The target is a helix-turn-helix domain-containing protein from Bacillota, or possibly one domain of it. Its binding site spans the face of a helix, the neighboring strands and a loop, where hydrophobic side chains lie beside positively charged ones. The binder was a 64-residue minibinder. All structures here were predicted, and every verdict on binding came from scoring their interfaces rather than from experiment.

Target sequence: MQKQRVKTSMSVPEMGKMLGLGKVESYWLVKKNYFKTIQAAGRMRVMLDSFEDWYAGQFHYKKVDGTPPGEKWRHTTMSVPEMADLLGLKSGTAYDLVKRGYFETTLIDRRIRIITSSFEAWYQKQSHYVKISERSNENGIYREA

Starting binder: GLSKKEREDFAEEGRKLFEKKEKENPEKMKKVKIETYVLLDRLLDEEDLTEEEAKKILEEIENI

Backbone model:
């Protein structure tokens, strides 16, 4: 019976294709030491478990297959653009709302993340902003940012 | 508007400005950290940002 092999590493070019990076950018990323690499048979290999753990904790790099980055944080936080889309706001208005401090934010990977539960608690107690999903589409009634 | 590369370059410049100011006055920069990161996030996330708007954002960071 033939054993199934579990892939545990990838080449740097394989990582680059996964993230849509060119050769120079791929090796530059490896040099940052965000995830574990090893030398195997004279070749640098990216350790998949370490890479995926790093990918789950960051938001800058995005896989070309559409797998969302930041899985560790994606369900309990949202970005400012995501909040803007949720409320139908222009970008500047969304950032101004963040600055007012009505709901909690944090810095993850040097980016602003809104704590979703804090946002929802604030949302339920205010009446000025209305989520796009809660607006009537039939009459075109909506609030401009 | 600015390309993704151009926005990244502006954001890196802004981050260097913040880091320099943080070394010079850590206590002040703690108080304005969120405000600064809002400005940095705008540089990265606003796809229709103009060069003039990006320069104003850098100016705000420098004067913070």
């Amino acid at each position: 019976m033939q054993k199934q092999r579990v892939k545990t590493s990838m080449s740097v070019p394989e990582m680059g294709k996964m993230l849509g990076l060119g050769k120079v950018e791929s090796y530059w990323l490896v040099k940052k030491n965000y995830f574990k690499t090893i030398q195997a048979a004279g070749r640098m290999r990216v350790m998949l478990d370490s890479f995926e753990d790093w990918y789950a904790g960051q938001f800058h790099y995005k896989k070309v297959d559409g797998t969302p980055p930041g899985e560790k944080w994606r369900h309990t936080t949202m970005s400012v653009p995501e909040m803007a889309d949720l409320l139908g706001l222009k970008s500047g208005t969304a950032y101004d709302l963040v600055k007012r401090g009505y709901f909690e934010t944090t810095l993850i990977d040097r980016r602003i993340r809104i704590i979703t539960s804090s946002f929802e608690a604030w949302y339920q107690k205010q009446s000025h902003y209305v989520k796009i999903s809660e607006r009537s589409n039939e009459n075109g009634i909506y609030r401009e940012a | 508007g600015l390309s993704k590369k151009e926005r990244e370059d502006f954001a890196e410049e802004g981050r260097k400005l913040f880091e320099k100011k943080e070394k010079e006055n850590p206590e002040k920069m703690k108080k304005v950290k969120i405000e600064t990161y809002v400005l940095l996030d705008r540089l990265l996330d606003e796809e229709d940002l103009t060069e003039e708007e990006a320069k104003k954002i850098l100016e705000e960071i420098e004067n913070i």

At the start, the binder's second helix lay across target Tyr95, Lys99, Leu107, Arg111 and Ile112, while its first helix reached Arg110. Each round mutated the best design so far, called the baseline. Throughout, residues numbered below 50 are the binder's and all others are the target's.

Round 1 introduced R15N/D41N. Arg15, in the first helix, rested against the like-charged target Arg110. Asp41, in the second, touched Tyr95 and Ile112, formed a salt bridge with Arg111 and hydrogen-bonded to the Ile112 backbone. The pair scored above the starting design and became the baseline. Asn41 gave up the salt bridge but bonded to the backbones of both Arg110 and Ile112, as suits an amide that can donate and accept hydrogen bonds. With neutral Asn15 beside it, Arg110 paired with binder Glu12 and Glu19. Either the relief of repulsion or the added backbone bond could explain the gain.

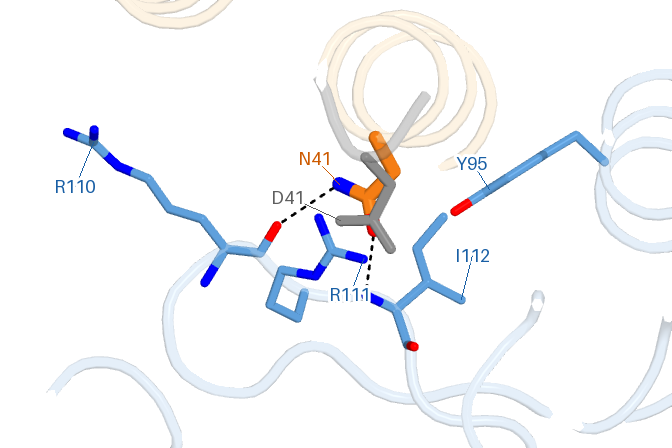
D41N beside target Tyr95, Arg110, Arg111 and Ile112, with the old side chain in gray, the new one in orange and target residues in blue. In every panel, a dashed line is a polar contact in that particular model; only those that persist from model to model count as bonds in the text.

Round 2 reversed a charge with E46K, in the loop after the second helix, where Glu46 leaned on target Ser91. The mutation was predicted to be tolerated, with no real gain, and the baseline stayed. Lys46 only grazed Ser91, suggesting that the charge here mattered little in this design.

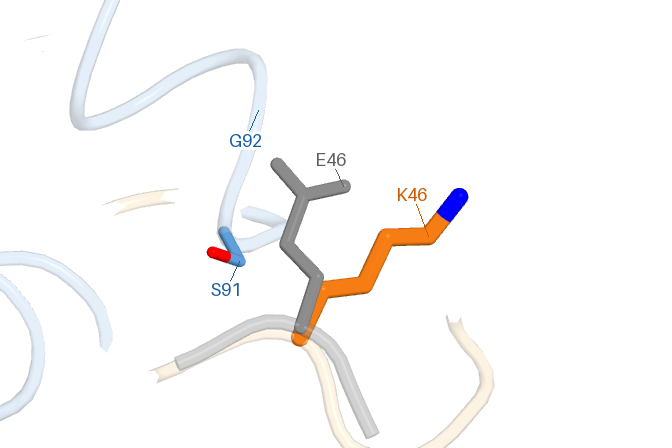
E46K near target Ser91 and Gly92.

Round 3 tried D45I at the end of the second helix. Asp45 touched target Pro81, hydrogen-bonded to Tyr95 and formed a salt bridge with Arg111. The variant scored far below the baseline and was dropped. It could not be placed reliably on the target, but isoleucine presumably removed those polar links without offering a useful substitute.

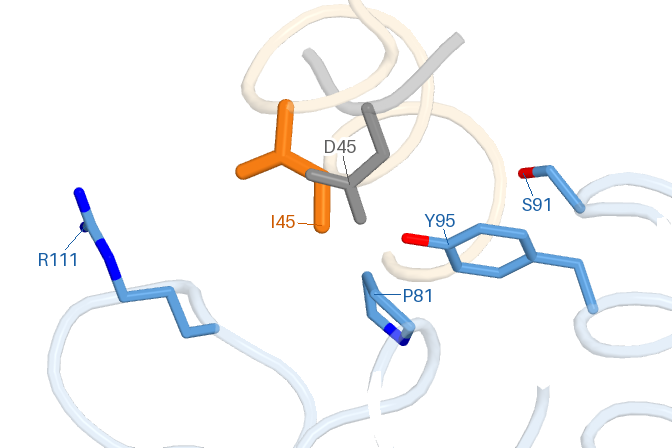
D45I with target Pro81, Ser91, Tyr95 and Arg111.

In round 4, N15Y/N41E replaced Asn15, which touched target Arg110, and Asn41, which bonded to the Arg110 and Ile112 backbones. The score was about level, so both asparagines remained. Tyr15 took over the bond to the Arg110 backbone, while Glu41 kept the one to Ile112, bonded to Tyr95 and paired with Arg111. Binder Glu35 and Asp45 lost some packing, which may have offset these additions.

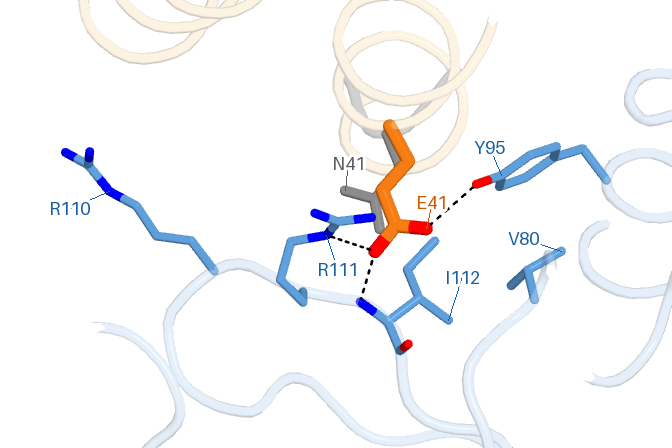
N41E among target Tyr95, Arg110, Arg111 and Ile112.

Round 5 made K33N/V38I in the second helix, where Lys33 lay against target Leu107 and Val38 against Tyr95. This combination was predicted to stabilize the complex and was carried forward. Asn33 made no lasting contact, but Ile38 reached Val98, Lys99 and Ile112 as well as Tyr95, and binder Ile34 also met Ile112. Fuller coverage of this largely hydrophobic patch was a likely reason, although neither mutation was tested alone.

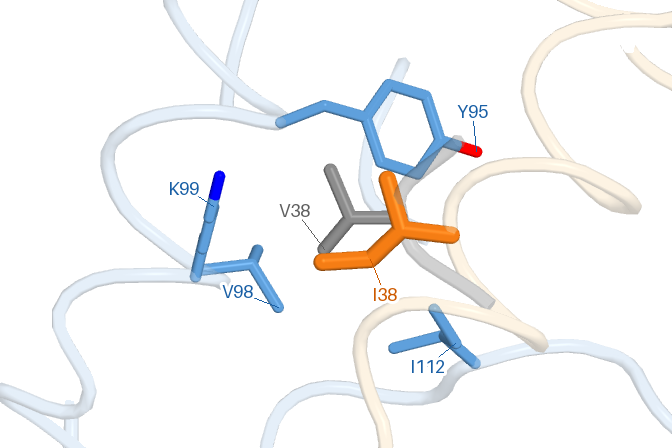
V38I against target Tyr95, Val98, Lys99 and Ile112.

Round 6 removed a hydroxyl with Y37F. Tyr37, in the second helix, sat against target Leu107, Arg110 and Ile112. The change was expected to hurt binding and was not kept. Phe37 touched the same residues, although binder Leu40 lost contact with Arg110. The hydroxyl may have suited the polar surroundings of that arginine, but the contacts gave no clear explanation.

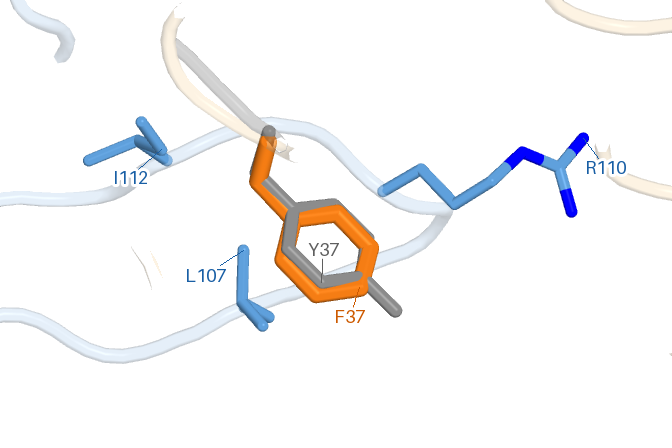
Y37F beside target Leu107, Arg110 and Ile112.

Round 7 combined Y37F/D45Y, altering that same tyrosine and the aspartate that linked target Pro81, Ser91, Tyr95 and Arg111. Together they were predicted to be severely damaging, and the baseline stood. No dependable bound structure emerged, so there were no contacts to show how each mutation contributed.

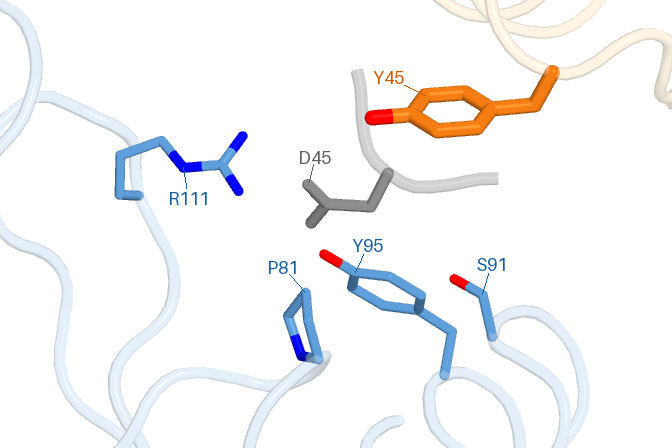
D45Y, with the variant laid onto the baseline's pose, near target Pro81, Ser91, Tyr95 and Arg111.

Round 8 brought N33K/I38L/E46Q. Asn33 had no steady partner, Ile38 covered target Tyr95, Val98, Lys99 and Ile112, and Glu46 touched Ser91. Superior by the score, this variant became the baseline. The restored Lys33 met Leu107 again, Leu38 held Tyr95, Val98 and Ile112, and Gln46 settled against Gly92. Binder Arg42 also gained a hydrogen bond to the Gly92 backbone. The helix may have been better seated at both ends, though no single mutation could be credited.

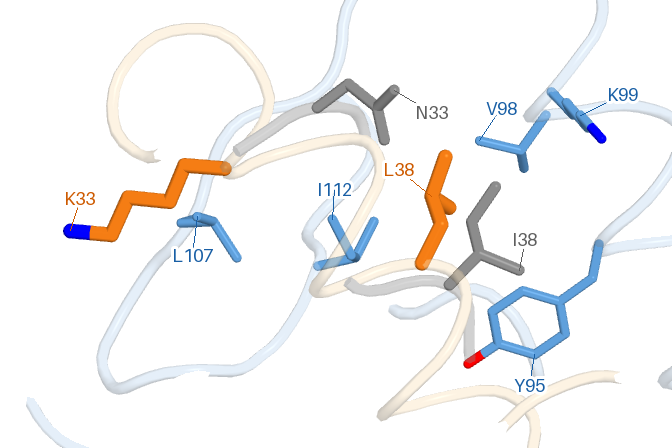
I38L and N33K with target Tyr95, Val98, Lys99, Leu107 and Ile112.

Round 9 tested I34F in the second helix, where Ile34 nestled against target Thr106, Leu107 and Ile112. It scored far below the baseline and was discarded. Phe34 merely brushed Val98, Thr105 and Ile112, and the distant links to Ser91 and Gly92 weakened. The larger ring probably fitted poorly and shifted the helix.

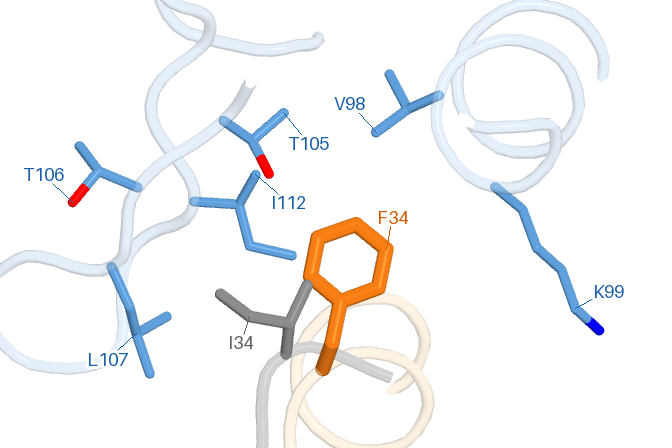
I34F near target Val98, Thr105, Thr106, Leu107 and Ile112.

In round 10, I34S/D45L changed that isoleucine on the target's strands along with Asp45, the partner of Ser91, Tyr95 and Arg111. The pair was predicted to destabilize the complex greatly and was rejected. Ser34 hardly reached Thr105 and Ile112, Leu45 only skimmed Tyr95 and Arg111, and binder Arg42 let go of Gly92. Loosening two separate parts of the helix at once was a plausible cause.

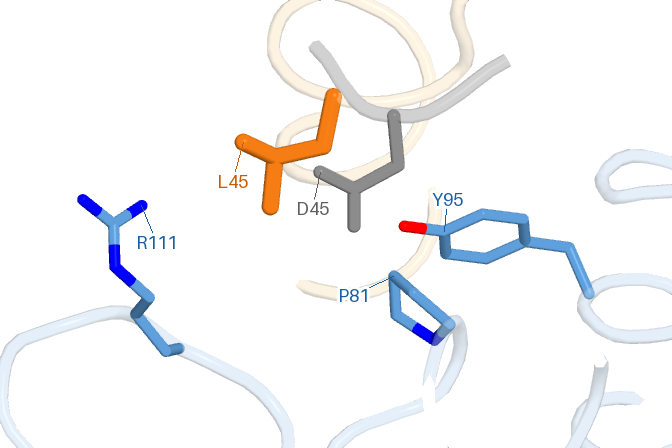
D45L beside target Pro81, Tyr95 and Arg111.

Round 11 paired Y37F/N41E. Tyr37 lay on target Leu107, Arg110 and Ile112, and Asn41 bonded to the backbones of the latter two. The result was about even with the baseline, which was retained. Phe37 lost Ile112, while Glu41 bonded to Tyr95 and the Ile112 backbone. New hydrogen bonds from binder Asn15 to Arg110 and Glu47 to Ser91 may have helped balance the cost seen earlier for Y37F alone.

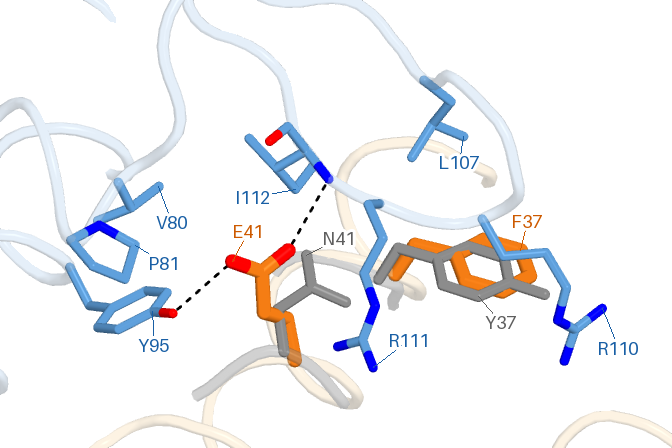
N41E and Y37F among target Tyr95, Leu107, Arg110, Arg111 and Ile112.

Round 12 used Y37V/D45L, exchanging the ring that lay on target Leu107, Arg110 and Ile112 and the carboxylate that held Tyr95 and Arg111. Far inferior by the score, the variant was set aside. Its position on the target was uncertain, but valine's shorter reach and leucine's lack of polar groups could both have contributed.

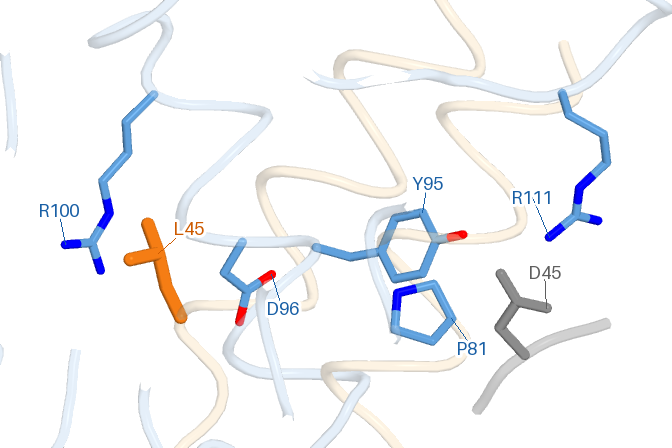
D45L, with the variant overlaid on the baseline's pose, near target Pro81, Tyr95 and Arg111.

Round 13 shifted the binder's charge with E19K/Q46K/D48S. Glu19, in the first helix, lightly touched target Arg110, while in the loop Gln46 rested on Gly92 and Asp48 grazed Lys90. The set was expected to hurt binding badly and went no further. Lys19 put a positive charge near Arg110, and neither Lys46 nor Ser48 found a regular partner. Repulsion from this basic site probably outweighed a new salt bridge between binder Glu35 and Lys99.

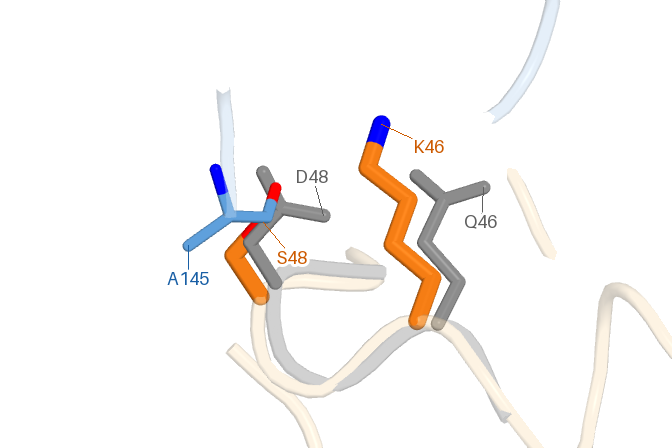
Q46K and D48S, with the old binder laid onto the new pose, shown with target Ala145.

Round 14 tried I34L/R42S. Ile34 touched target Thr106, Leu107 and Ile112, while Arg42, further along the second helix, lay on Tyr95, bonded to the Gly92 backbone and formed a salt bridge with Asp96. The variant fell far below the baseline in score and was dropped. No trustworthy pose was available. Serine is probably too short to replace the arginine's links, though Leu34 may have shared the blame.

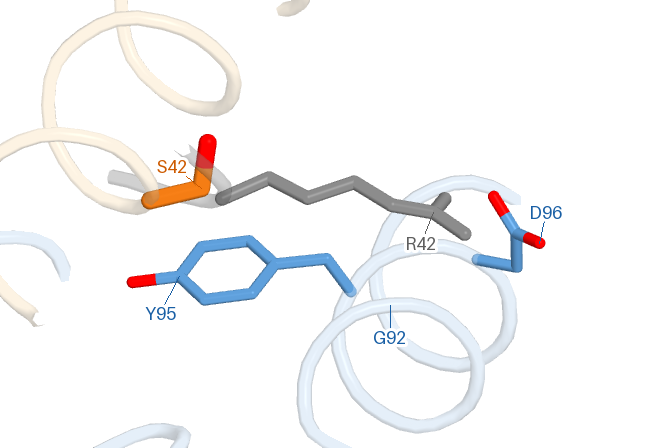
R42S with target Gly92, Tyr95 and Asp96.

Round 15 combined E19K/L38W/L44P. Glu19 and Leu44 made only glancing contact with target Arg110 and Arg111, respectively, whereas Leu38 sat on Tyr95, Val98 and Ile112. The trio was predicted to be highly damaging and was not adopted. With no reliable model of the complex, the suspects came from general chemistry: lysine near an arginine, a bulky tryptophan in a packed spot, and proline within a helix.

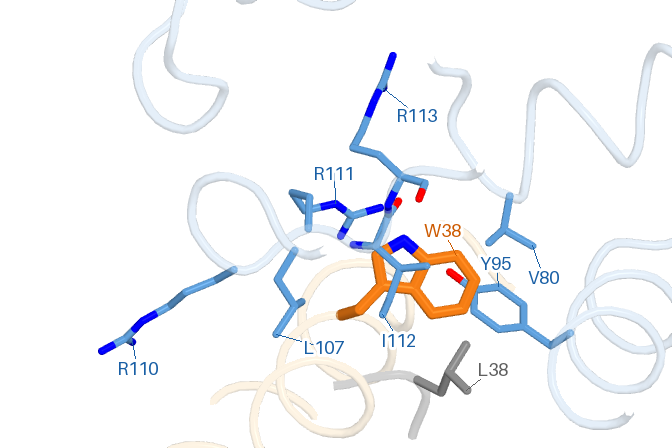
L38W, with the variant laid onto the baseline's pose, near target Tyr95, Leu107, Arg110 and Ile112.

In round 16, R42V/L44W replaced the arginine that engaged target Gly92, Tyr95 and Asp96 and the leucine at the edge of Arg111. This design was much inferior by the score, leaving the baseline in place. Trp44 spread over His60, Arg110 and Arg111, but Val42 kept only Tyr95. The added packing apparently could not replace the arginine's polar links, or the tryptophan itself disturbed the fit.

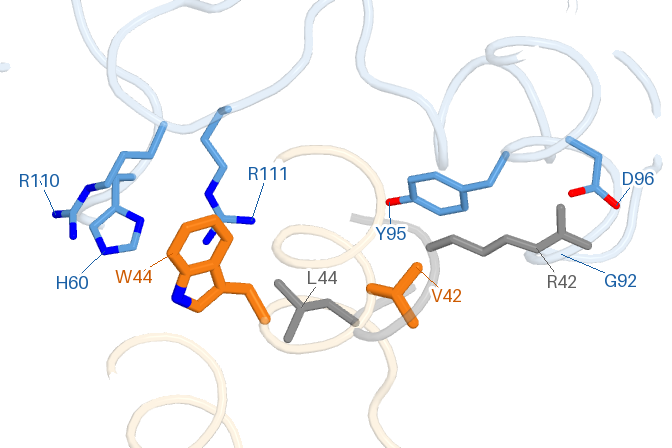
R42V and L44W with target His60, Gly92, Tyr95, Asp96, Arg110 and Arg111.

Round 17 made the single mutation I34N, at the contact with target Thr106, Leu107 and Ile112. It was predicted to be tolerated but offered no advantage, so Ile34 stayed. Asn34 only brushed Leu107 and Ile112. Set beside I34F, this suggested that avoiding bulk here mattered more than keeping hydrophobic contact.

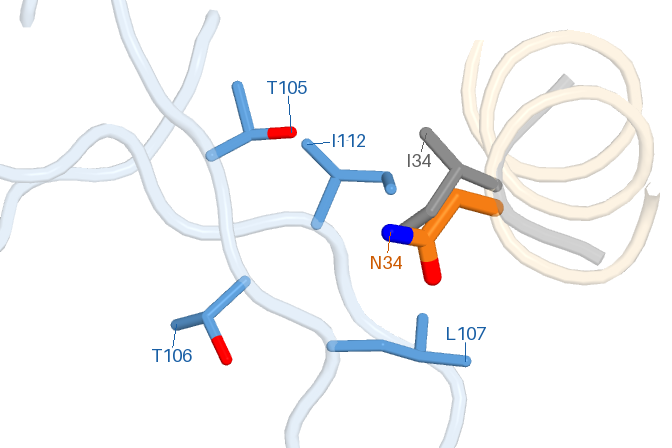
I34N near target Thr105, Thr106, Leu107 and Ile112.

Round 18 tested D45Y alone. Asp45 still touched target Pro81, bonded to Ser91 and Tyr95, and paired with Arg111. The mutation was predicted to be advantageous and entered the baseline. Tyr45 lay against Arg111, and the binder's loop gained contacts, with Gln46 on Tyr95, Glu47 in a backbone hydrogen bond with Ser91, and Asp48 also on Ser91. Aromatic rings can pack favorably on arginine, and this, together with the closer loop, may have repaid the lost salt bridge. The same mutation had scored very poorly alongside Y37F on an earlier baseline, so its value seemed to depend on context.

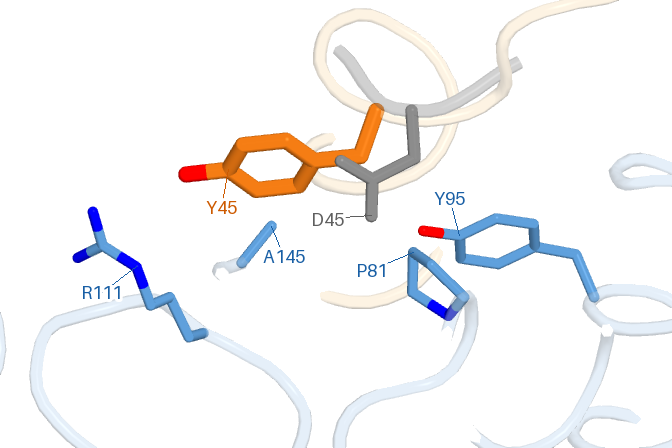
D45Y beside target Pro81, Tyr95, Arg111 and Ala145.

Round 19 introduced Y37I/R42K/Y45F. Tyr37 touched target Leu107 and Arg110, Arg42 engaged Gly92, Tyr95 and Asp96, and Tyr45 rested on Arg111. The variant scored far below the baseline and was rejected. Ile37 kept its partners and added Ile112, Phe45 stayed on Arg111, and Lys42 held Tyr95 and Asp96 but lost the Gly92 bond. Binder Lys33, Asn41 and Glu47 also lost contacts. Those losses and the missing hydroxyls may have added up, though the contacts only partly explained so large a drop.

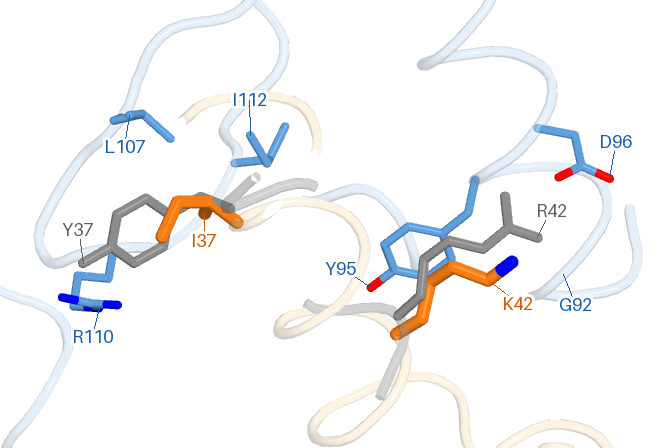
Y37I and R42K among target Gly92, Tyr95, Asp96, Leu107, Arg110 and Ile112.

The best design overall came from round 18. It carried R15N/V38L/D41N/D45Y/E46Q, scored far above the starting binder and had a confidently predicted interface.

Final binder: GLSKKEREDFAEEGNKLFEKKEKENPEKMKKVKIETYLLLNRLLYQEDLTEEEAKKILEEIENI

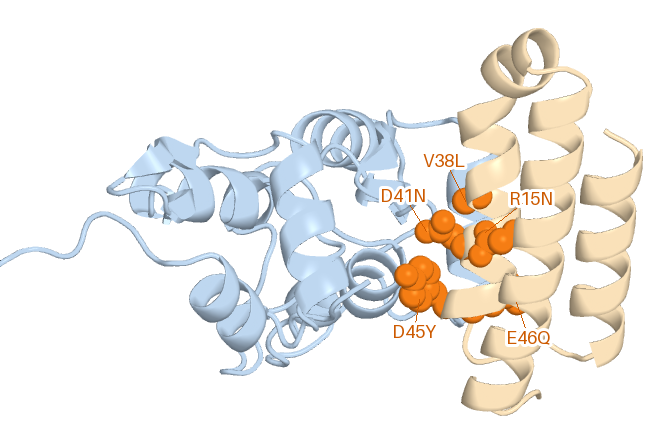
The whole final complex, with the target in pale blue, the binder in pale orange and the side chains that differ from the start as orange spheres.

For this target, the predictions favored an interface carried by binder positions 37, 38, 41, 42 and 45 on the second helix. They preferred tyrosine at 37 against target Leu107 and Arg110, and a medium-sized aliphatic residue at 38 on Tyr95, Val98 and Ile112. Position 41 suited a side chain that could hydrogen-bond to the target's backbone, such as asparagine, and 42 suited an arginine reaching both Gly92 and Asp96. At 45, aspartate served as a partner for Arg111, and tyrosine scored higher in a design that retained Tyr37. Around this core, the best design had a neutral residue at 15, lysine at 33 on Leu107, and a polar, acidic loop at 46 to 48 that followed Ser91 and Gly92, with Glu47 paired to Arg143.

The predictions argued against a bulky ring at 34 and an aliphatic side chain at 45. With less certainty, because these mutations came in groups, they also disfavored replacing Arg42, losing the ring at 37, adding positive charge near target Arg110, and putting tryptophan at 38 or proline in the binding helix.